# Substitutions in a nanobody designed against an NmrA-like protein

The target was an NmrA-like domain-containing protein from Dothideomycetes fungi, possibly a single domain of it. Its modelled binding site combined helices and loops, offering aromatic side chains and accessible backbone.

Target sequence: MYIDFVPSLVGTENIIRGPAGSGRVSIVAREDIARLAAAVLADPDRYVGVTYDVTGREALSMEEIAATIGAARGREVRFYDETVEEAYASREGYGVPGWQLDAWVSTYTAIRSGILAPVSNALEYVTGRAPMTLAEYFGANPE

Starting nanobody (VHH): QVQLQESGGGLVQPGGSLRLSCAASGTTLNSAPVGWYRQAPGKERELVASIMFFLPPSYAESVEGRFTISRDNVKNTLYLQMNSLKPEDTAMYYCRDIQRDSWGQGTQVTVSS

Co-folded model of the target and the binder:
Amino acid sequence: MYIDFVPSLVGTENIIRGPAGSGRVSIVAREDIARLAAAVLADPDRYVGVTYDVTGREALSMEEIAATIGAARGREVRFYDETVEEAYASREGYGVPGWQLDAWVSTYTAIRSGILAPVSNALEYVTGRAPMTLAEYFGANPE
Amino acid sequence: QVQLQESGGGLVQPGGSLRLSCAASGTTLNSAPVGWYRQAPGKERELVASIMFFLPPSYAESVEGRFTISRDNVKNTLYLQMNSLKPEDTAMYYCRDIQRDSWGQGTQVTVSS
């Protein structure tokens, strides 16, 4: 999941809501992905035939993400763990098509499943510098 | 707080074009779920076009092929390009930050000979 996307998750009353359960997600800044791409393009023969799982430095729960945003904003941000049924019900009045709702809800169910939790050191190994954390991103990109 | 301000409405002949703008402050529209809604006299407010995250935009059937939603992240502005306008498009048009449930005040579009 892109770190740059995270602020858009906060809804009314400073609540992030979705069916993520206690799942964790590895988040990475697009800037750090660009650093990796530049390093690989500068020395393509070194990386021929190599596959990397590009991740951020840490895996966070939605509660930890909300807390990190709240600290950066100086006001509380909470996570409400919806059921799948609640997630569709809470979004029903928007009038958006079902495939947009499915994609929206699936972001959180993917987190719940644990498939997005793995962390690798590929970015640090290739570029010589660890990717930024969510907290560091907010320090560099104040709202 | 979050403020949305629409502009670009007006009186236009059938077949004409208008471009609506929605300038945002106090929030970023980048990747956010956003949409254009309209309300004709005596009718309920309906979604006309929406864009969210990195997904393709969606349009109401009645405007598909004629209207285009877009956003400019540099200007923090949402647009609705309306071509081939019909009298049935006459309505108050609103932009909305869907997840934050924030609405603009609206801009009137009137399509009449």

The site included the target's helical residues Phe5, Tyr94, Trp99, Gln100 and Trp104. Numbering runs sequentially along each chain and follows no antibody scheme. All structures and outcomes here were predicted by computation, and none was measured in an assay. Each round altered the template, meaning the best design so far, and was judged against it.

Round 1. F53I and R100K were applied to the starting nanobody. Its Phe53, in CDR2, rested against target Phe5 and Trp104, while its Arg100, in CDR3, hydrogen-bonded to the backbone of target Pro7 and lay near the like-charged target Arg73. The pair was predicted to be strongly deleterious. No reliable pose emerged; losing the aromatic ring may have mattered, but neither substitution was tested alone.

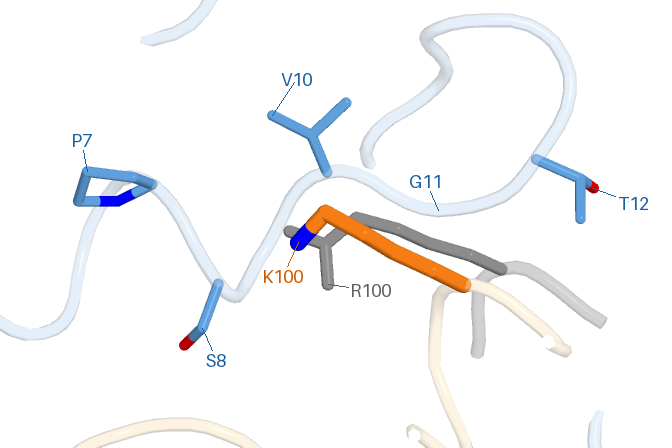
R100K is shown with the old side chain in gray, the new one in orange, and target Pro7, Ser8, Val10, Gly11 and Thr12 in blue. In every panel, a dashed line is a polar contact in that particular model; the discussion ignores those that don't recur across predictions.

Round 2. F53V and F54W changed neighbouring CDR2 rings, the first touching target Phe5 and Trp104, the second target Tyr2. This variant was a far poorer predicted binder and could not be placed with confidence. Valine may have left a gap, or tryptophan may have been too bulky.

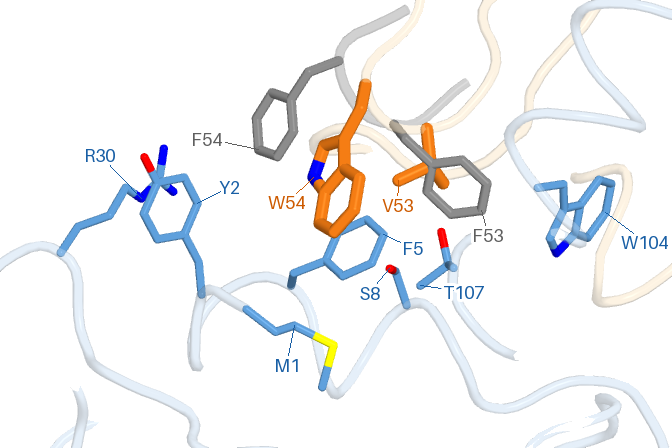
F53V and F54W are overlaid on the earlier pose, with target Tyr2, Phe5 and Trp104.

Round 3. S58G removed a CDR2 side chain that met target Pro97, Trp99 and Gln100, and I98D replaced a CDR3 isoleucine lying against target Tyr94. Together they were predicted to be highly deleterious. The binding geometry was uncertain, though burying a carboxylate against an aromatic ring would plausibly be costly.

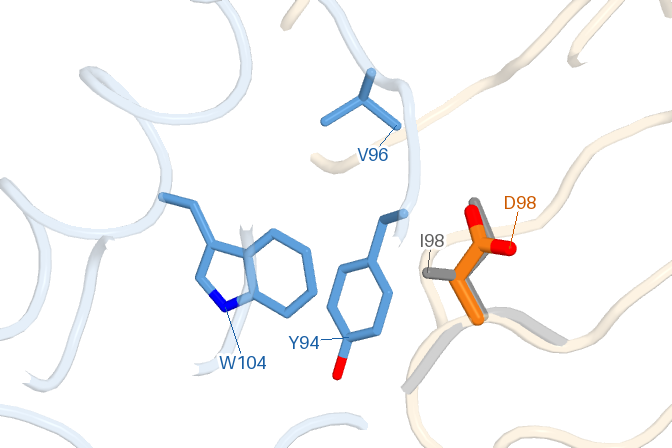
I98D is laid onto the earlier pose beside target Tyr94, Val96 and Trp104.

Round 4. S50G was paired with I98V. The binder's Ser50, in CDR2, hydrogen-bonded to target Gln100, and its Ile98 contacted target Tyr94. A much poorer predicted binder resulted, with no dependable pose. Both substitutions trimmed side chains, so a lost hydrogen bond or looser packing could have been responsible.

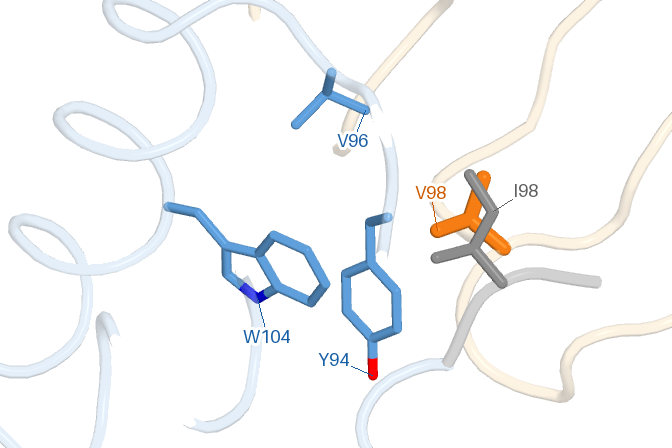
I98V appears with target Tyr94, Val96 and Trp104.

Round 5. S50H and I51G replaced that same serine partner of target Gln100 and the adjacent isoleucine, which only grazed the glutamine. The predicted effect was severely deleterious, leaving the starting design as the template. With no trustworthy complex to inspect, crowding by histidine and destabilisation by glycine remained guesses.

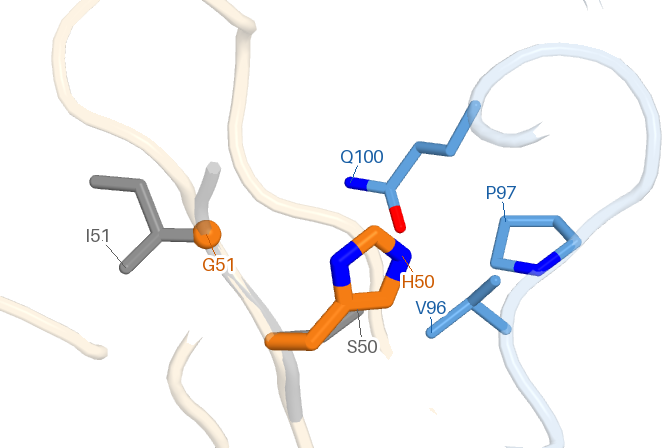
S50H and I51G are superimposed on the earlier pose near target Val96, Pro97 and Gln100.

Round 6. M52L and P57A both fell in CDR2. The binder's Met52 nestled among target Val96, Gln100 and Trp104, whereas its Pro57 merely brushed target Trp99 and Gln100. The combination was predicted to be beneficial and became the template. Both new residues kept their predecessors' partners, so the contacts did not explain the gain. Leucine's lower flexibility or a backbone freed from proline might have helped.

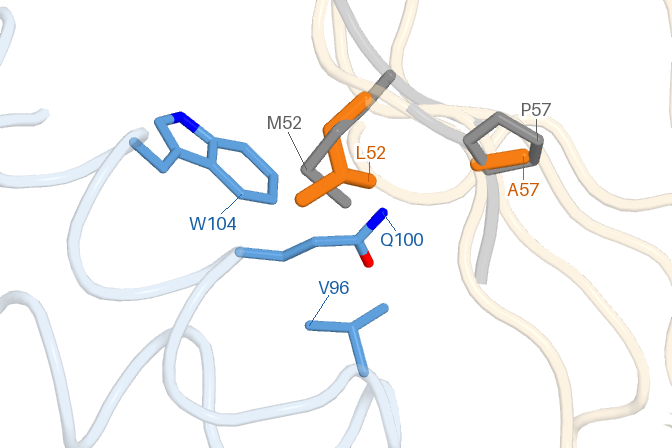
M52L and P57A are drawn with target Val96, Gln100 and Trp104.

Round 7. S31Y enlarged a CDR1 serine that, in this template, scarcely reached target Phe5 and Ser8. The variant was a better predicted binder, and the substitution was carried forward. The tyrosine lay against target Asp4 and Phe5 and hydrogen-bonded to target Arg30. Its ring probably covered surface that serine was too short to use.

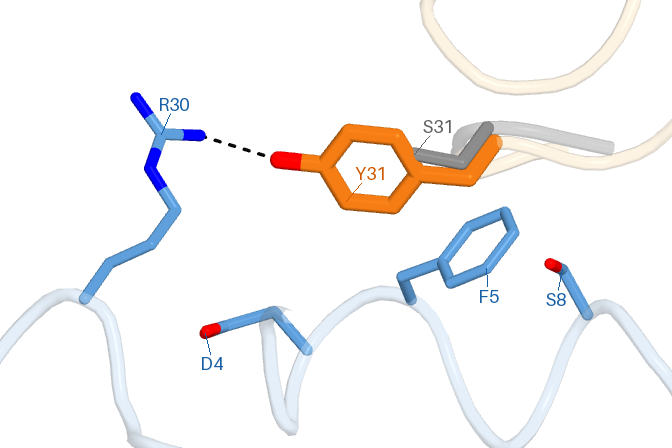
S31Y is shown among target Asp4, Phe5, Ser8 and Arg30.

Round 8. N30R replaced a CDR1 asparagine in marginal contact with target Ser8. It was predicted to be neutral and was not kept. The new arginine sat near the target's own Arg30, and the tolerance of these like charges suggested a peripheral, solvent-exposed position.

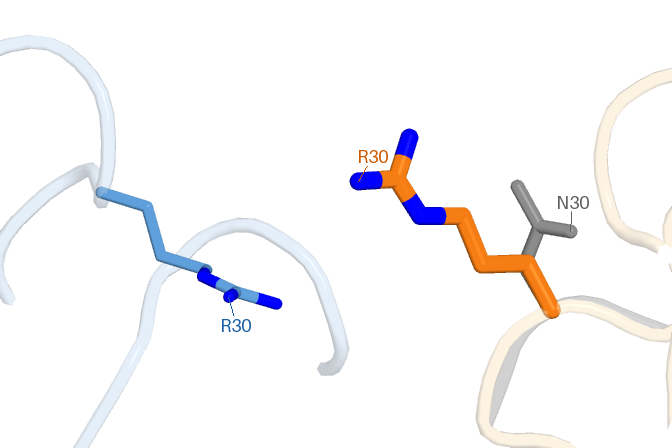
The binder's N30R is drawn with the target's Arg30.

Round 9. I51P and L52P put consecutive prolines into CDR2, where the isoleucine skimmed target Gln100 and the leucine contacted target Val96, Gln100 and Trp104. The outcome was a far poorer predicted binder that lacked a convincing pose. Proline restricts the backbone and has no amide hydrogen, so the pair may have distorted the strand entering the loop.

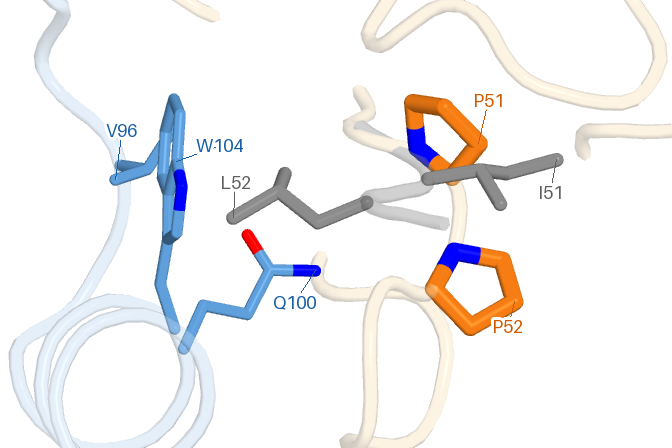
I51P and L52P are overlaid on the earlier pose with target Val96, Gln100 and Trp104.

Round 10. F53E exchanged the CDR2 ring that now touched target Phe5, Leu9 and Trp104 for an acid. This was predicted to be strongly deleterious. Glutamate retained only target Phe5, and the binder's Ser58 and Gln99 lost contact with target Trp99 and Gly11, respectively. Binder Leu55 gained target Trp99 and binder Arg96 bonded to the backbone of target Gly93, but these apparently could not offset a charge in a hydrophobic patch.

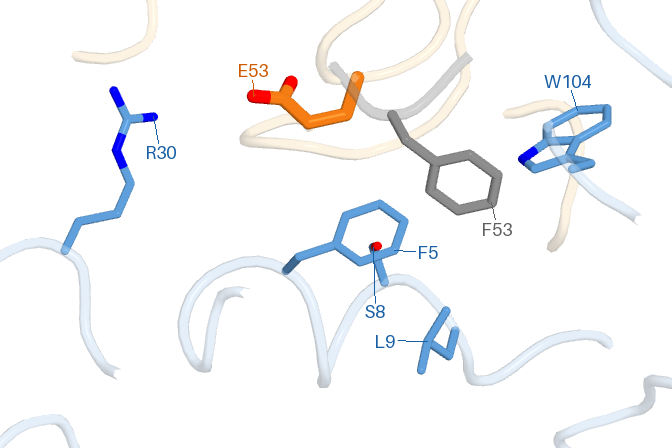
F53E appears with target Phe5, Leu9 and Trp104.

Round 11. Y31Q removed the tyrosine engaging target Asp4, Phe5 and Arg30, while L52F enlarged the leucine beside target Val96, Gln100 and Trp104. The variant was a much poorer predicted binder. Glutamine kept only target Phe5, whereas phenylalanine kept all the leucine's partners. Elsewhere, binder Phe54 lost target Phe5 and binder Leu55 gained target Trp99. Reduced CDR1 coverage was a likely cause, although crowding at position 52 could not be excluded.

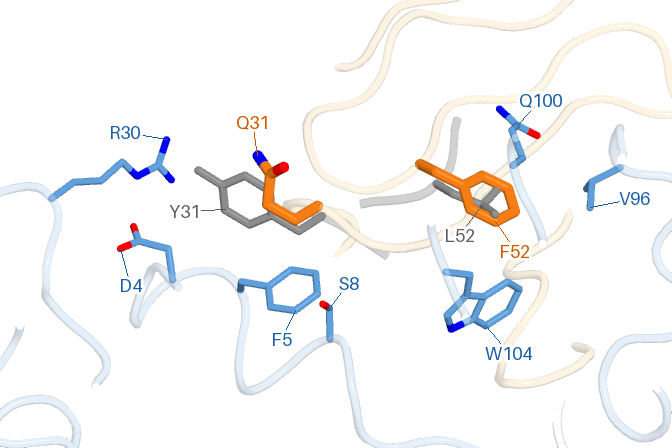
Y31Q and L52F are shown with target Asp4, Phe5, Arg30, Val96, Gln100 and Trp104.

Round 12. S58G was combined with Q99P. The binder's Ser58 leaned on target Pro97 and Trp99; its Gln99, in CDR3, hydrogen-bonded to the backbone of target Ser8 and Leu9 and touched target Gly11 and Trp104. Predicted to be beneficial, both substitutions entered the template. Proline still met target Trp104 and formed a backbone-to-backbone hydrogen bond with target Thr12, glycine made only faint contacts, and binder Tyr31 added packing against target Arg30. Proline may have held CDR3 in a suitable shape, but its contribution was not isolated. The result also pointed to I98D as the likelier problem in round 3.

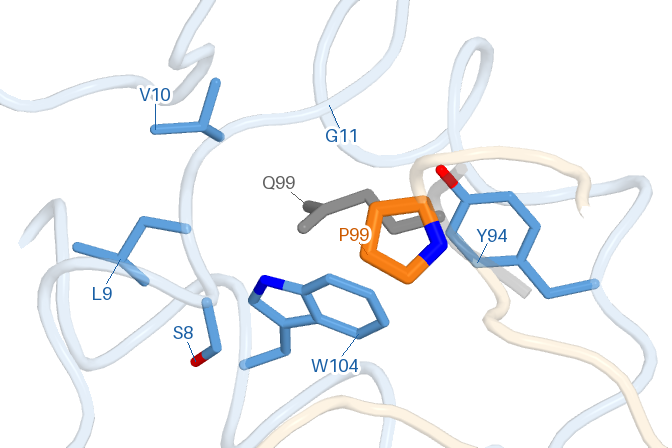
Q99P is drawn with target Ser8, Leu9, Gly11 and Trp104.

Round 13. Y31S and P99K replaced the tyrosine contacting target Asp4, Phe5 and Arg30 and the proline contacting target Thr12 and Trp104. Their predicted effect was highly deleterious. Serine touched target Phe5 and bonded through its backbone to target Ser8; lysine met target Leu9 and Trp104 and bonded to that leucine's backbone. Binder Pro33 and Phe54 lost target Trp104 and Tyr2, respectively, suggesting a wider loosening that either substitution could have caused.

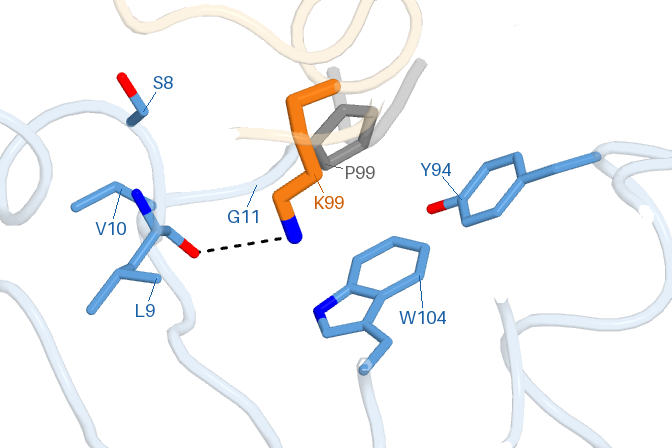
P99K appears with target Ser8, Leu9, Gly11 and Trp104.

Round 14. L52V shortened the CDR2 leucine seated among target Val96, Gln100 and Trp104. The prediction was neutral, so leucine stayed. Valine kept target Gln100 and Trp104 but no longer reached Val96, and binder Tyr31 lost its packing against target Arg30. Neither missing contact therefore seemed essential.

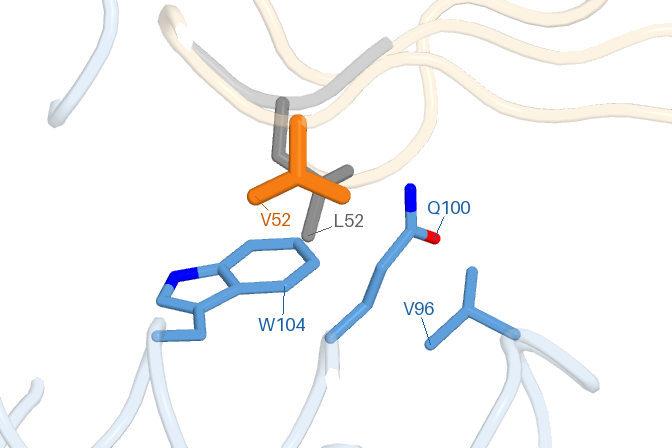
L52V is shown beside target Val96, Gln100 and Trp104.

Round 15. Y31W replaced the tyrosine that lay against target Asp4, Phe5 and Arg30 and hydrogen-bonded to that arginine. The variant was about as good a predicted binder as the template, which was retained. Tryptophan covered the same residues without the hydrogen bond, implying that aromatic packing mattered more than the hydroxyl.

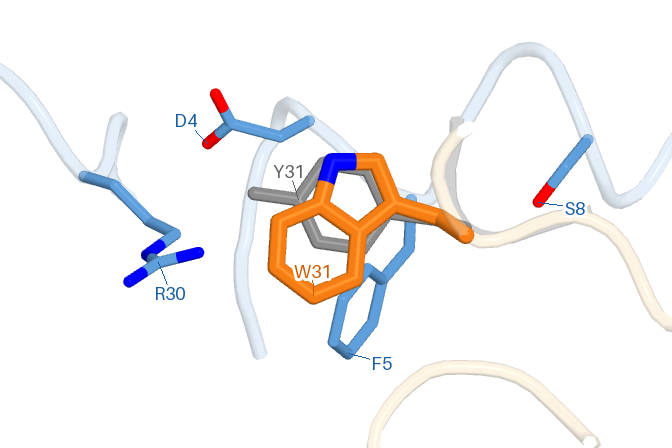
Y31W is drawn with target Asp4, Phe5, Ser8 and Arg30.

The best design came from round 12 and carried S31Y, M52L, P57A, S58G and Q99P. It was a far better predicted binder than the starting nanobody, although confidence in its modelled interface was only moderate.

Final sequence: QVQLQESGGGLVQPGGSLRLSCAASGTTLNYAPVGWYRQAPGKERELVASILFFLPAGYAESVEGRFTISRDNVKNTLYLQMNSLKPEDTAMYYCRDIPRDSWGQGTQVTVSS

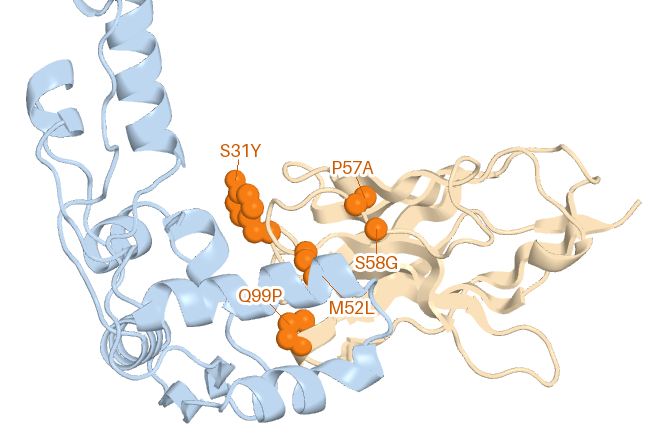
The final complex is shown with the target in pale blue, the binder in pale orange, and side chains differing from the start as orange spheres.

Overall, the predictions favoured hydrophobic coverage of target Phe5 and Trp104. On the binder, that meant a large aromatic at position 31, either tyrosine or tryptophan, an aliphatic leucine or valine at 52, and phenylalanine at 53. Proline at 99 with glycine at 58 was favoured as a pair, as was leucine at 52 with alanine at 57. Binder Ser50, bonded to target Gln100, and binder Ile98, against target Tyr94, appeared worth preserving, though they were only changed alongside other residues. The predictions argued most directly against an acid at binder position 53. Paired substitutions also cautioned against aliphatic residues there, small or polar replacements for the ring at 31, charge at 98, and prolines at 51 and 52.